# A nanobody on the helices of a tetratricopeptide repeat protein

The surface this nanobody covers is formed by neighbouring helices and their adjoining loops, where exposed leucines and a valine lie among charged and polar side chains. It belongs to a tetratricopeptide repeat protein from Synechococcales, and the sequence shown may be just one domain of that protein.

Target: MSRDDCLREVTLDRLEEQIAVCDKVVAAYPDDPGPRNERYLLHSLAGNDEQACEDLREALRLAERLPEDELDAQLRSDLEVRRELCAEGPLTSPPTPPAPSP

Starting nanobody: QVQLQESGGGLVQAGSSLRLACAATGSTSRINSIGWYRQAPGKQRGMVAIILVEGTIAYADSVKGRFTISRDNAKNTVYLQMNSLKPEDTATYYCHANTGPTALSRDEKYNYWGQGTQVTVSS

Structure prediction before any mutation:
């Protein structure tokens, strides 16, 4: 399982399939904040708010334990943009995808 | 508070191109995602394309390869370039923005919609 497989194919119609691929990447690289930052994105697009925020918080925690020069530049930029997201209380229920308003 | 204004719709022949624009005003720094939905008469509204604050882009399968979403941060404007238009692309196109912790956070307070712009593709 390659580290880069989380975002290999991202379409709005097959997010569940791509999340399943990224689950294996996260399991293969459990100390790497990258795959969790990427799974946050997939869950976020799928409307899975609780799972997305769990991954983002863990990605931030893992990144804090790494030397600054060991973080990929793109990952560092992503985490800086996202740092304050999900800071509020728990998103404890499985999310339902939002229905578009008329 | 975010306001969205679409423009660029119209009536075109199949095979033509159109470019939609969505101008965002107000608290635009809080936008986590912005994109396009469409709804044809008698159909459910469906997502077409979305761009996230960090730059990730995703498309529906039905438009991938034909439509391109892009963003001009200086103008707070998102564009949808629609090439090779087909009659099945006929719909009202809505700009949507989400200011929540995820791209599609469900709470009504995070979700903003434009008024819509009509795209009609004749055969």
């Amino acid at each position: 399982m390659s580290r880069d497989d989380c975002l290999r194919e991202v379409t709005l119609d097959r997010l569940e399939e791509q999340i399943a691929v990224c689950d294996k990447v996260v399991a293969a690289y459990p100390d790497d904040p990258g795959p969790r930052n990427e799974r946050y994105l997939l869950h976020s697009l799928a409307g899975n708010d609780e799972q997305a925020c769990e991954d983002l918080r863990e990605a931030l925690r893992l990144a804090e334990r790494l030397p600054e020069d060991e973080l990929d530049a793109q990952l560092r930029s992503d985490l800086e943009v996202r740092r304050e997201l999900c800071a509020e209380g728990p998103l404890t229920s499985p999310p339902t995808p939002p229905a578009p308003s008329p | 508070q975010v306001q969205l204004q679409e423009s660029g719709g119209g009536l075109v022949q199949a095979g033509s191109s159109l470019r939609l624009a969505c101008a965002a005003t107000g608290s635009t720094s809080r936008i986590n995602s912005i994109g396009w939905y469409r709804q044809a008469p008698g159909k459910q509204r469906g997502m077409v394309a979305i761009i996230l604050v960090e730059g990730t882009i995703a498309y529906a399968d039905s438009v991938k390869g034909r439509f391109t979403i892009s963003r001009d941060n200086a103008k707070n404007t998102v564009y949808l370039q629609m090439n090779s238009l087909k009659p099945e692309d006929t719909a009202t196109y809505y700009c949507h923005a989400n200011t929540g912790p995820t791209a599609l956070s469900r709470d009504e307070k995070y979700n903003y919609w434009g008024q819509g712009t009509q795209v009609t593709v004749s055969s």

Residues are numbered sequentially along each chain, not by an antibody scheme. All structures here are predicted, and every effect comes from comparing computed interfaces, not from measurement.

At the start, the binder's CDR2 lies against target L41, L45, V81 and R82, while its CDR3 reaches target Y40, S44, L45, D49 and C86. Framework residues and the end of CDR2 meet the target loop from T11 to R14. Each variant is built from the best design so far and compared with it.

## The three binding loops against the helices

What happens when the binder takes N32→S in CDR1 together with E54→D in CDR2? The pair is predicted to weaken binding. N32 only grazes target Y40 and L85, and serine makes no lasting contact. E54 lies against target R82 and forms a salt bridge with it; the shorter aspartate keeps the bridge but loses the packing. Either loss could matter, and this variant cannot separate them.

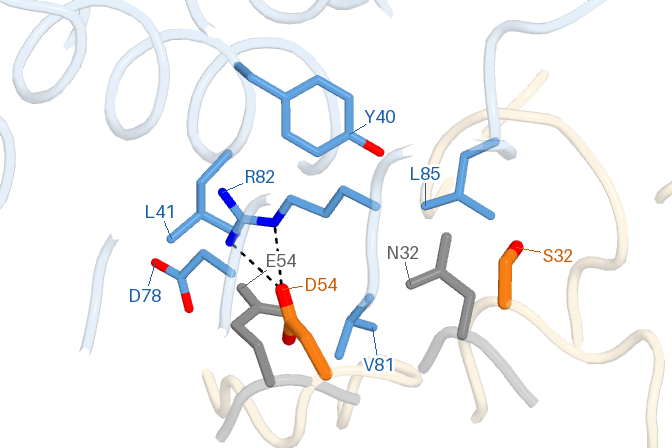
Binder mutations N32→S and E54→D near target Y40, V81, R82 and L85, with old side chains in gray, new ones in orange and target residues in blue. Dashes in these pictures mark polar contacts in a single prediction; the description keeps to bonds found in a majority of the models.

How does the CDR3 mutation G100→A fare? It is expected to reduce affinity sharply. The glycine scarcely touches target L85, yet with alanine the nanobody has no reliable predicted position on the target. Glycine permits backbone angles and tight spacing that other residues resist, so its role may be to shape the loop.

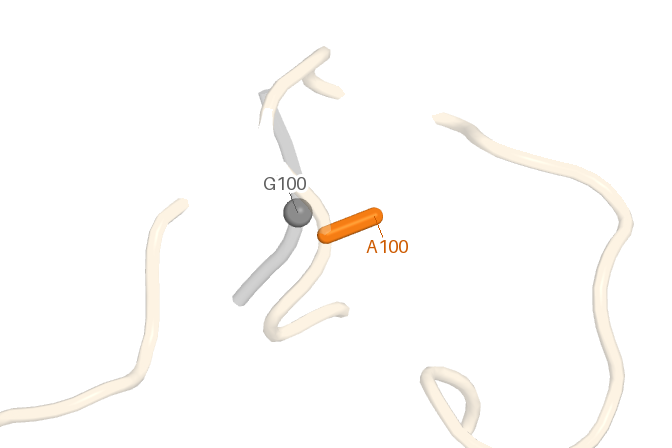
Binder mutation G100→A, with no target residue near enough to be drawn.

And A103→T, further along CDR3? The modelled interaction gets much weaker. A103 rests on target S44 and hydrogen-bonds to it through the backbone, whereas the threonine variant yields no trustworthy binding arrangement. A backbone bond requires a close approach, which a branched side chain may obstruct.

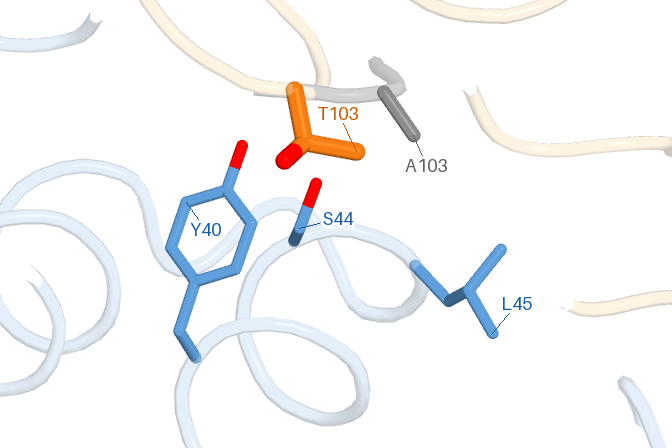
Binder mutation A103→T beside target Y40, S44 and L45, with the variant superimposed on the earlier design's pose.

What about N32→T in CDR1 combined with S105→R in CDR3? Together they are predicted to weaken binding greatly. Both original residues make only glancing contacts, N32 with target Y40 and L85, and S105 with target D49. Arginine might look like a natural partner for that aspartate, but the complex cannot be modelled with confidence, and neither mutation can be singled out as the cause.

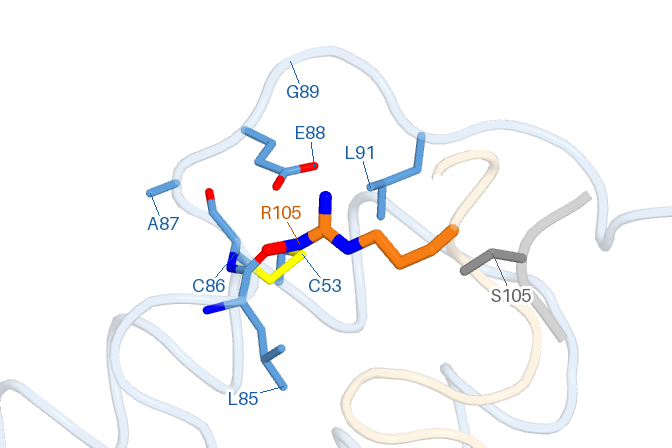
Binder mutation S105→R, shown with target C53, L85, C86 and E88.

## CDR2 and CDR3 along the target's helical face

What does E54→Y do in CDR2? A large reduction in affinity is expected. Tyrosine gives up the salt bridge to target R82, instead lying on target V81 and hydrogen-bonding to its backbone. The nanobody shifts, and its V53 loses contact with V81. The new contacts apparently cannot repay the loss of a charge pair and a neighbour's packing.

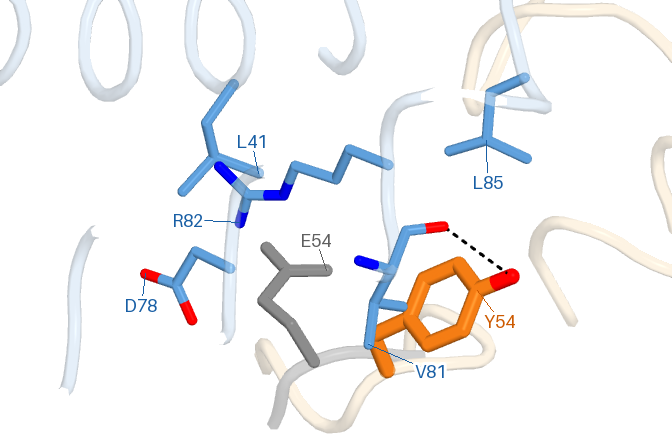
Binder mutation E54→Y among target L41, D78, V81, R82 and L85.

How does A103→Q behave in CDR3? It is predicted to weaken binding severely. Where alanine sat directly against target S44, glutamine leaves the placement of the whole binder uncertain. Glutamine is unbranched near the backbone, so the problem it shares with threonine is probably size or polarity in a tight spot.

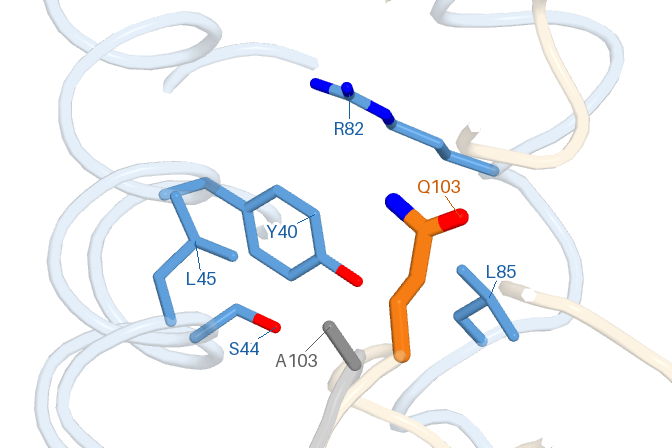
Binder mutation A103→Q with target Y40, S44, L45, R82 and L85.

What follows from E54→W in CDR2? The modelled interaction gets weaker. The large ring spreads over target Y40, L41, V81, R82 and L85, and binder A103 gains contact with target L45. However, the salt bridge disappears and binder V53 again leaves V81. Touching more of the target does not necessarily make up for losing a well-matched charge.

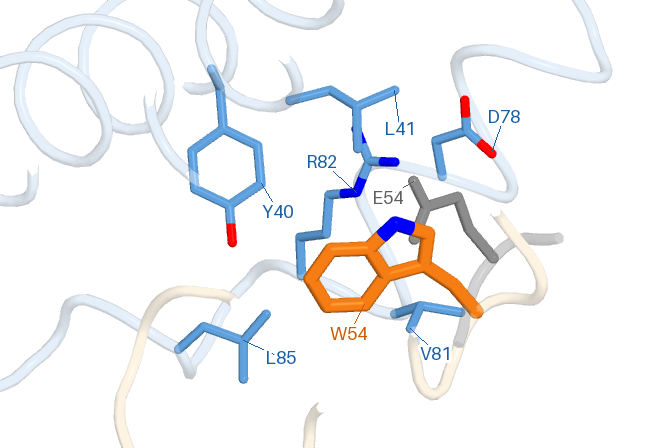
Binder mutation E54→W with target Y40, L41, V81, R82 and L85.

What of T56→Y, two residues along the same loop? This mutation is expected to enhance affinity. Threonine and tyrosine both lie against target L41, but an aromatic ring offers a leucine a broader nonpolar face, which may explain the gain. Binder I50 also picks up contact with target L12, and no charge pair is sacrificed. Y56 is carried forward in the best design so far.

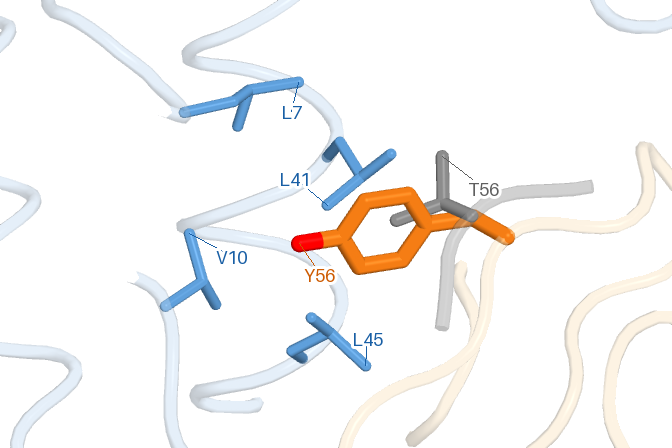
Binder mutation T56→Y near target L7, V10, L41 and L45.

With Y56 in place, how does L104→M fare in CDR3? It is predicted to strengthen binding. In this background, both leucine and methionine form a backbone-to-backbone hydrogen bond with target S44 and rest on target L45, so the contacts alone do not explain the difference. Perhaps the flexible, unbranched methionine fits L45 more comfortably. M104 joins Y56 in the best design so far.

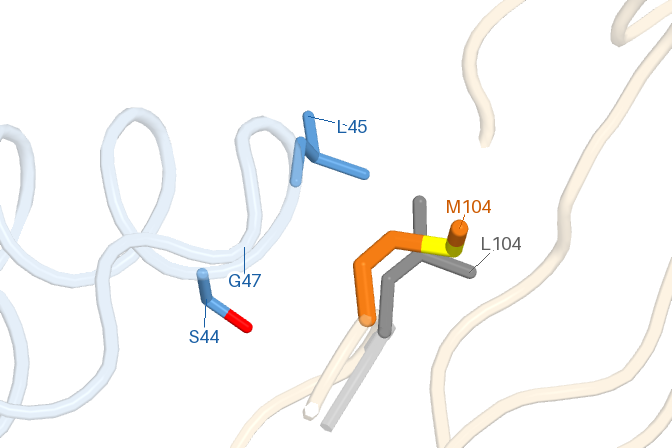
Binder mutation L104→M beside target S44, L45 and G47.

What does E54→D do on its own in this updated design? Predicted binding is essentially unchanged. Aspartate preserves the salt bridge to target R82 and the contact with V81, though it no longer lies against R82, and binder Y56 now also touches target L45. Charge seems to matter more than length here. This casts suspicion on N32→S in the earlier pair, although the backgrounds differ. E54 stays.

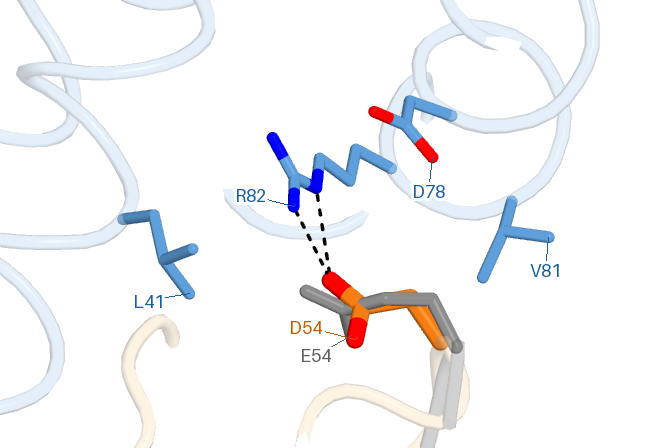
Binder mutation E54→D with target L41, D78, V81 and R82.

## CDR1 and the CDR3 loop

Does S29→N in CDR1 make a difference? The modelled interaction stays about as strong as before. Neither serine nor asparagine holds a steady contact with the target, and although the binder's position shifts, this swap between small polar residues brings no evident advantage. The mutation is not kept.

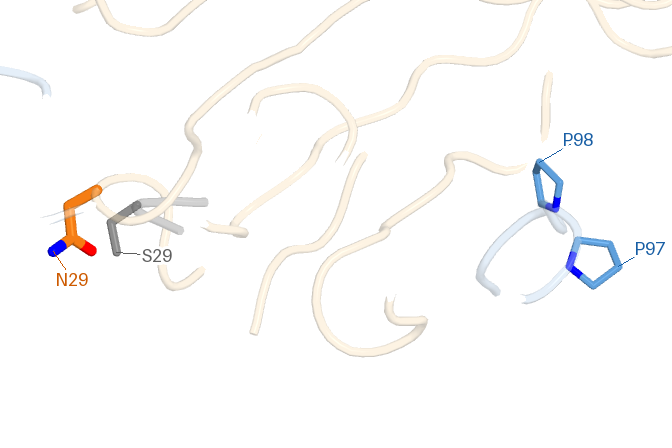
Binder mutation S29→N, shown with target P97 and P98.

How does CDR3 respond to G100→S? Affinity is expected to fall steeply. Neither residue has a persistent target contact in this design, but the surroundings rearrange. Binder P101 loses its backbone hydrogen bond to target Y40, I50 leaves target L45, and T102 trades packing on target S44 for a backbone hydrogen bond to it. Binder Y56 gains contact with L45 and M104 with S44, evidently without compensating. Together with the alanine variant, this suggests that even a small side chain at position 100 disturbs how the loop sits.

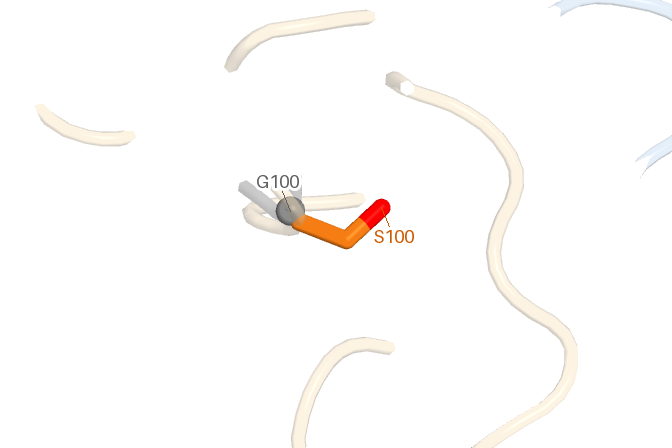
Binder mutation G100→S, with no target residue lying within drawing range.

What happens next door with P101→W? The mutation is predicted to weaken binding. Proline's backbone forms a hydrogen bond with target Y40, while tryptophan loses that bond and leans on target C86 and G89. Proline also restricts backbone motion, so the exchange may cost both a polar anchor and some of the loop's rigidity.

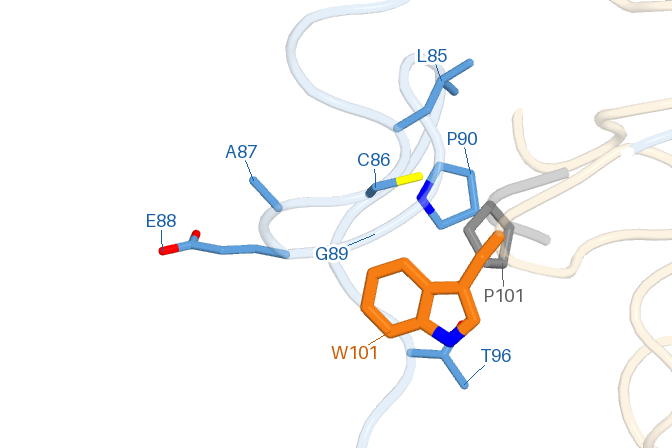
Binder mutation P101→W near target L85, C86, E88 and G89.

And S105→N, later in CDR3? Expected affinity remains about level. In the best design so far, serine hydrogen-bonds to target D49, and asparagine simply rests against the same residue. The two ways of meeting the aspartate appear roughly equivalent, and S105 is retained.

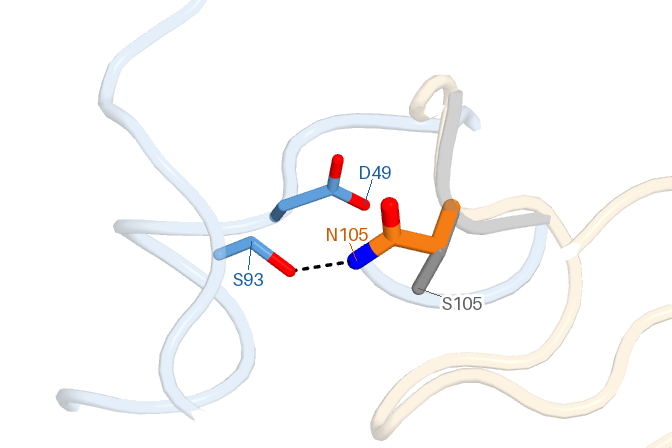
Binder mutation S105→N with target D49 and S93.

## The CDR2 turn by target V81 and R82

What comes of pairing V53→F with I57→T, both in CDR2? The modelled interaction gets stronger. Phenylalanine takes over valine's contact with target V81, while position 57 has no steady target contact before or after. Binder E54 stops packing against V81 and R82 but keeps its salt bridge. Broader nonpolar coverage of V81 is a plausible explanation, though neither mutation is tested alone and T57 could act indirectly. Both enter the best design so far.

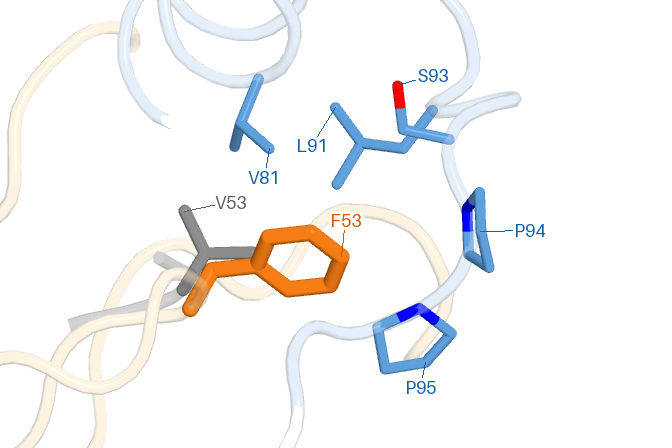
Binder mutation V53→F with target V81, L91, P94 and P95, with the old binder superimposed on the new pose.

In that background, what is the effect of E54→S? It is expected to reduce affinity. The glutamate's remaining contact is its salt bridge with target R82, and the short, neutral serine has no lasting contact at all. Since serine adds no bulk, this is the clearest sign that the negative charge itself contributes.

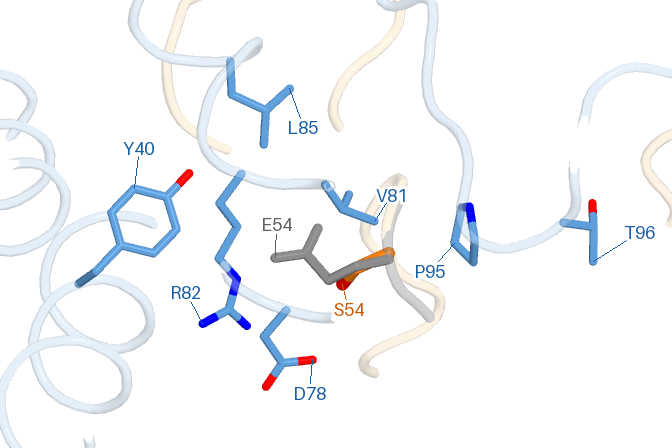
Binder mutation E54→S near target D78, V81, R82 and L85.

How does the binder fare with E54→R in CDR2 and G100→L in CDR3? The combination is predicted to weaken binding drastically. The nanobody adopts a different pose. Arginine, in place of the bridge to target R82, hydrogen-bonds to the backbone of target L45, and leucine lies on L45 where glycine had only brushed L85. Reversing the charge opposite R82 and replacing the glycine are both likely liabilities, but their shares cannot be separated.

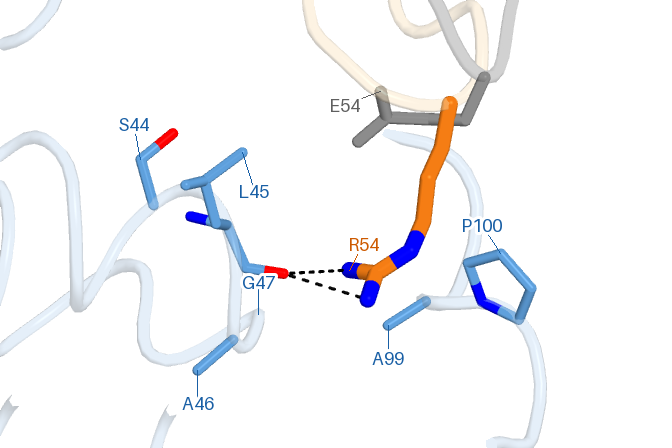
Binder mutation E54→R with target S44, L45, A46 and G47, with the old binder superimposed on the new pose.

## The whole interface

The best design overall carries V53→F, T56→Y, I57→T and L104→M. It is predicted to bind much more strongly than the starting nanobody, and its interface is modelled with confidence.

Final nanobody: QVQLQESGGGLVQAGSSLRLACAATGSTSRINSIGWYRQAPGKQRGMVAIILFEGYTAYADSVKGRFTISRDNAKNTVYLQMNSLKPEDTATYYCHANTGPTAMSRDEKYNYWGQGTQVTVSS

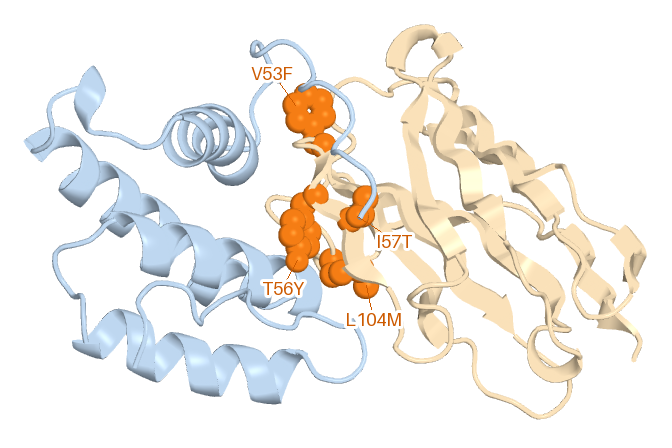
The final complex, with the target in pale blue, the binder in pale orange and side chains that differ from the start as orange spheres.

The predictions favor generous nonpolar side chains over the target's exposed hydrophobic residues: binder Y56 on L41, M104 on L45 and, with the caveat that it arrives alongside T57, F53 on V81. Opposite target R82, they favor an acid at binder position 54, either glutamate or, where tested alone, aspartate.

In CDR3, they favor glycine at 100, proline at 101 and alanine at 103, which seem to let the backbone bond to target Y40 and S44. Binder T102 and S105 supply hydrogen bonds to target D49, with asparagine tolerated at 105.

Other contacts persist without having been varied. Binder M47, I50 and A58 surround target L12, Y59 bonds to its backbone, and D61 meets target T11 and R14. At the edges of the final interface, binder R30 and N32 touch target L85, and R106 bonds to the backbone of target A46 and G47.

The predictions argue against any side chain at binder position 100, larger residues at 103, tryptophan at 101, and giving up the acid at 54, even for a ring that touches more of the target.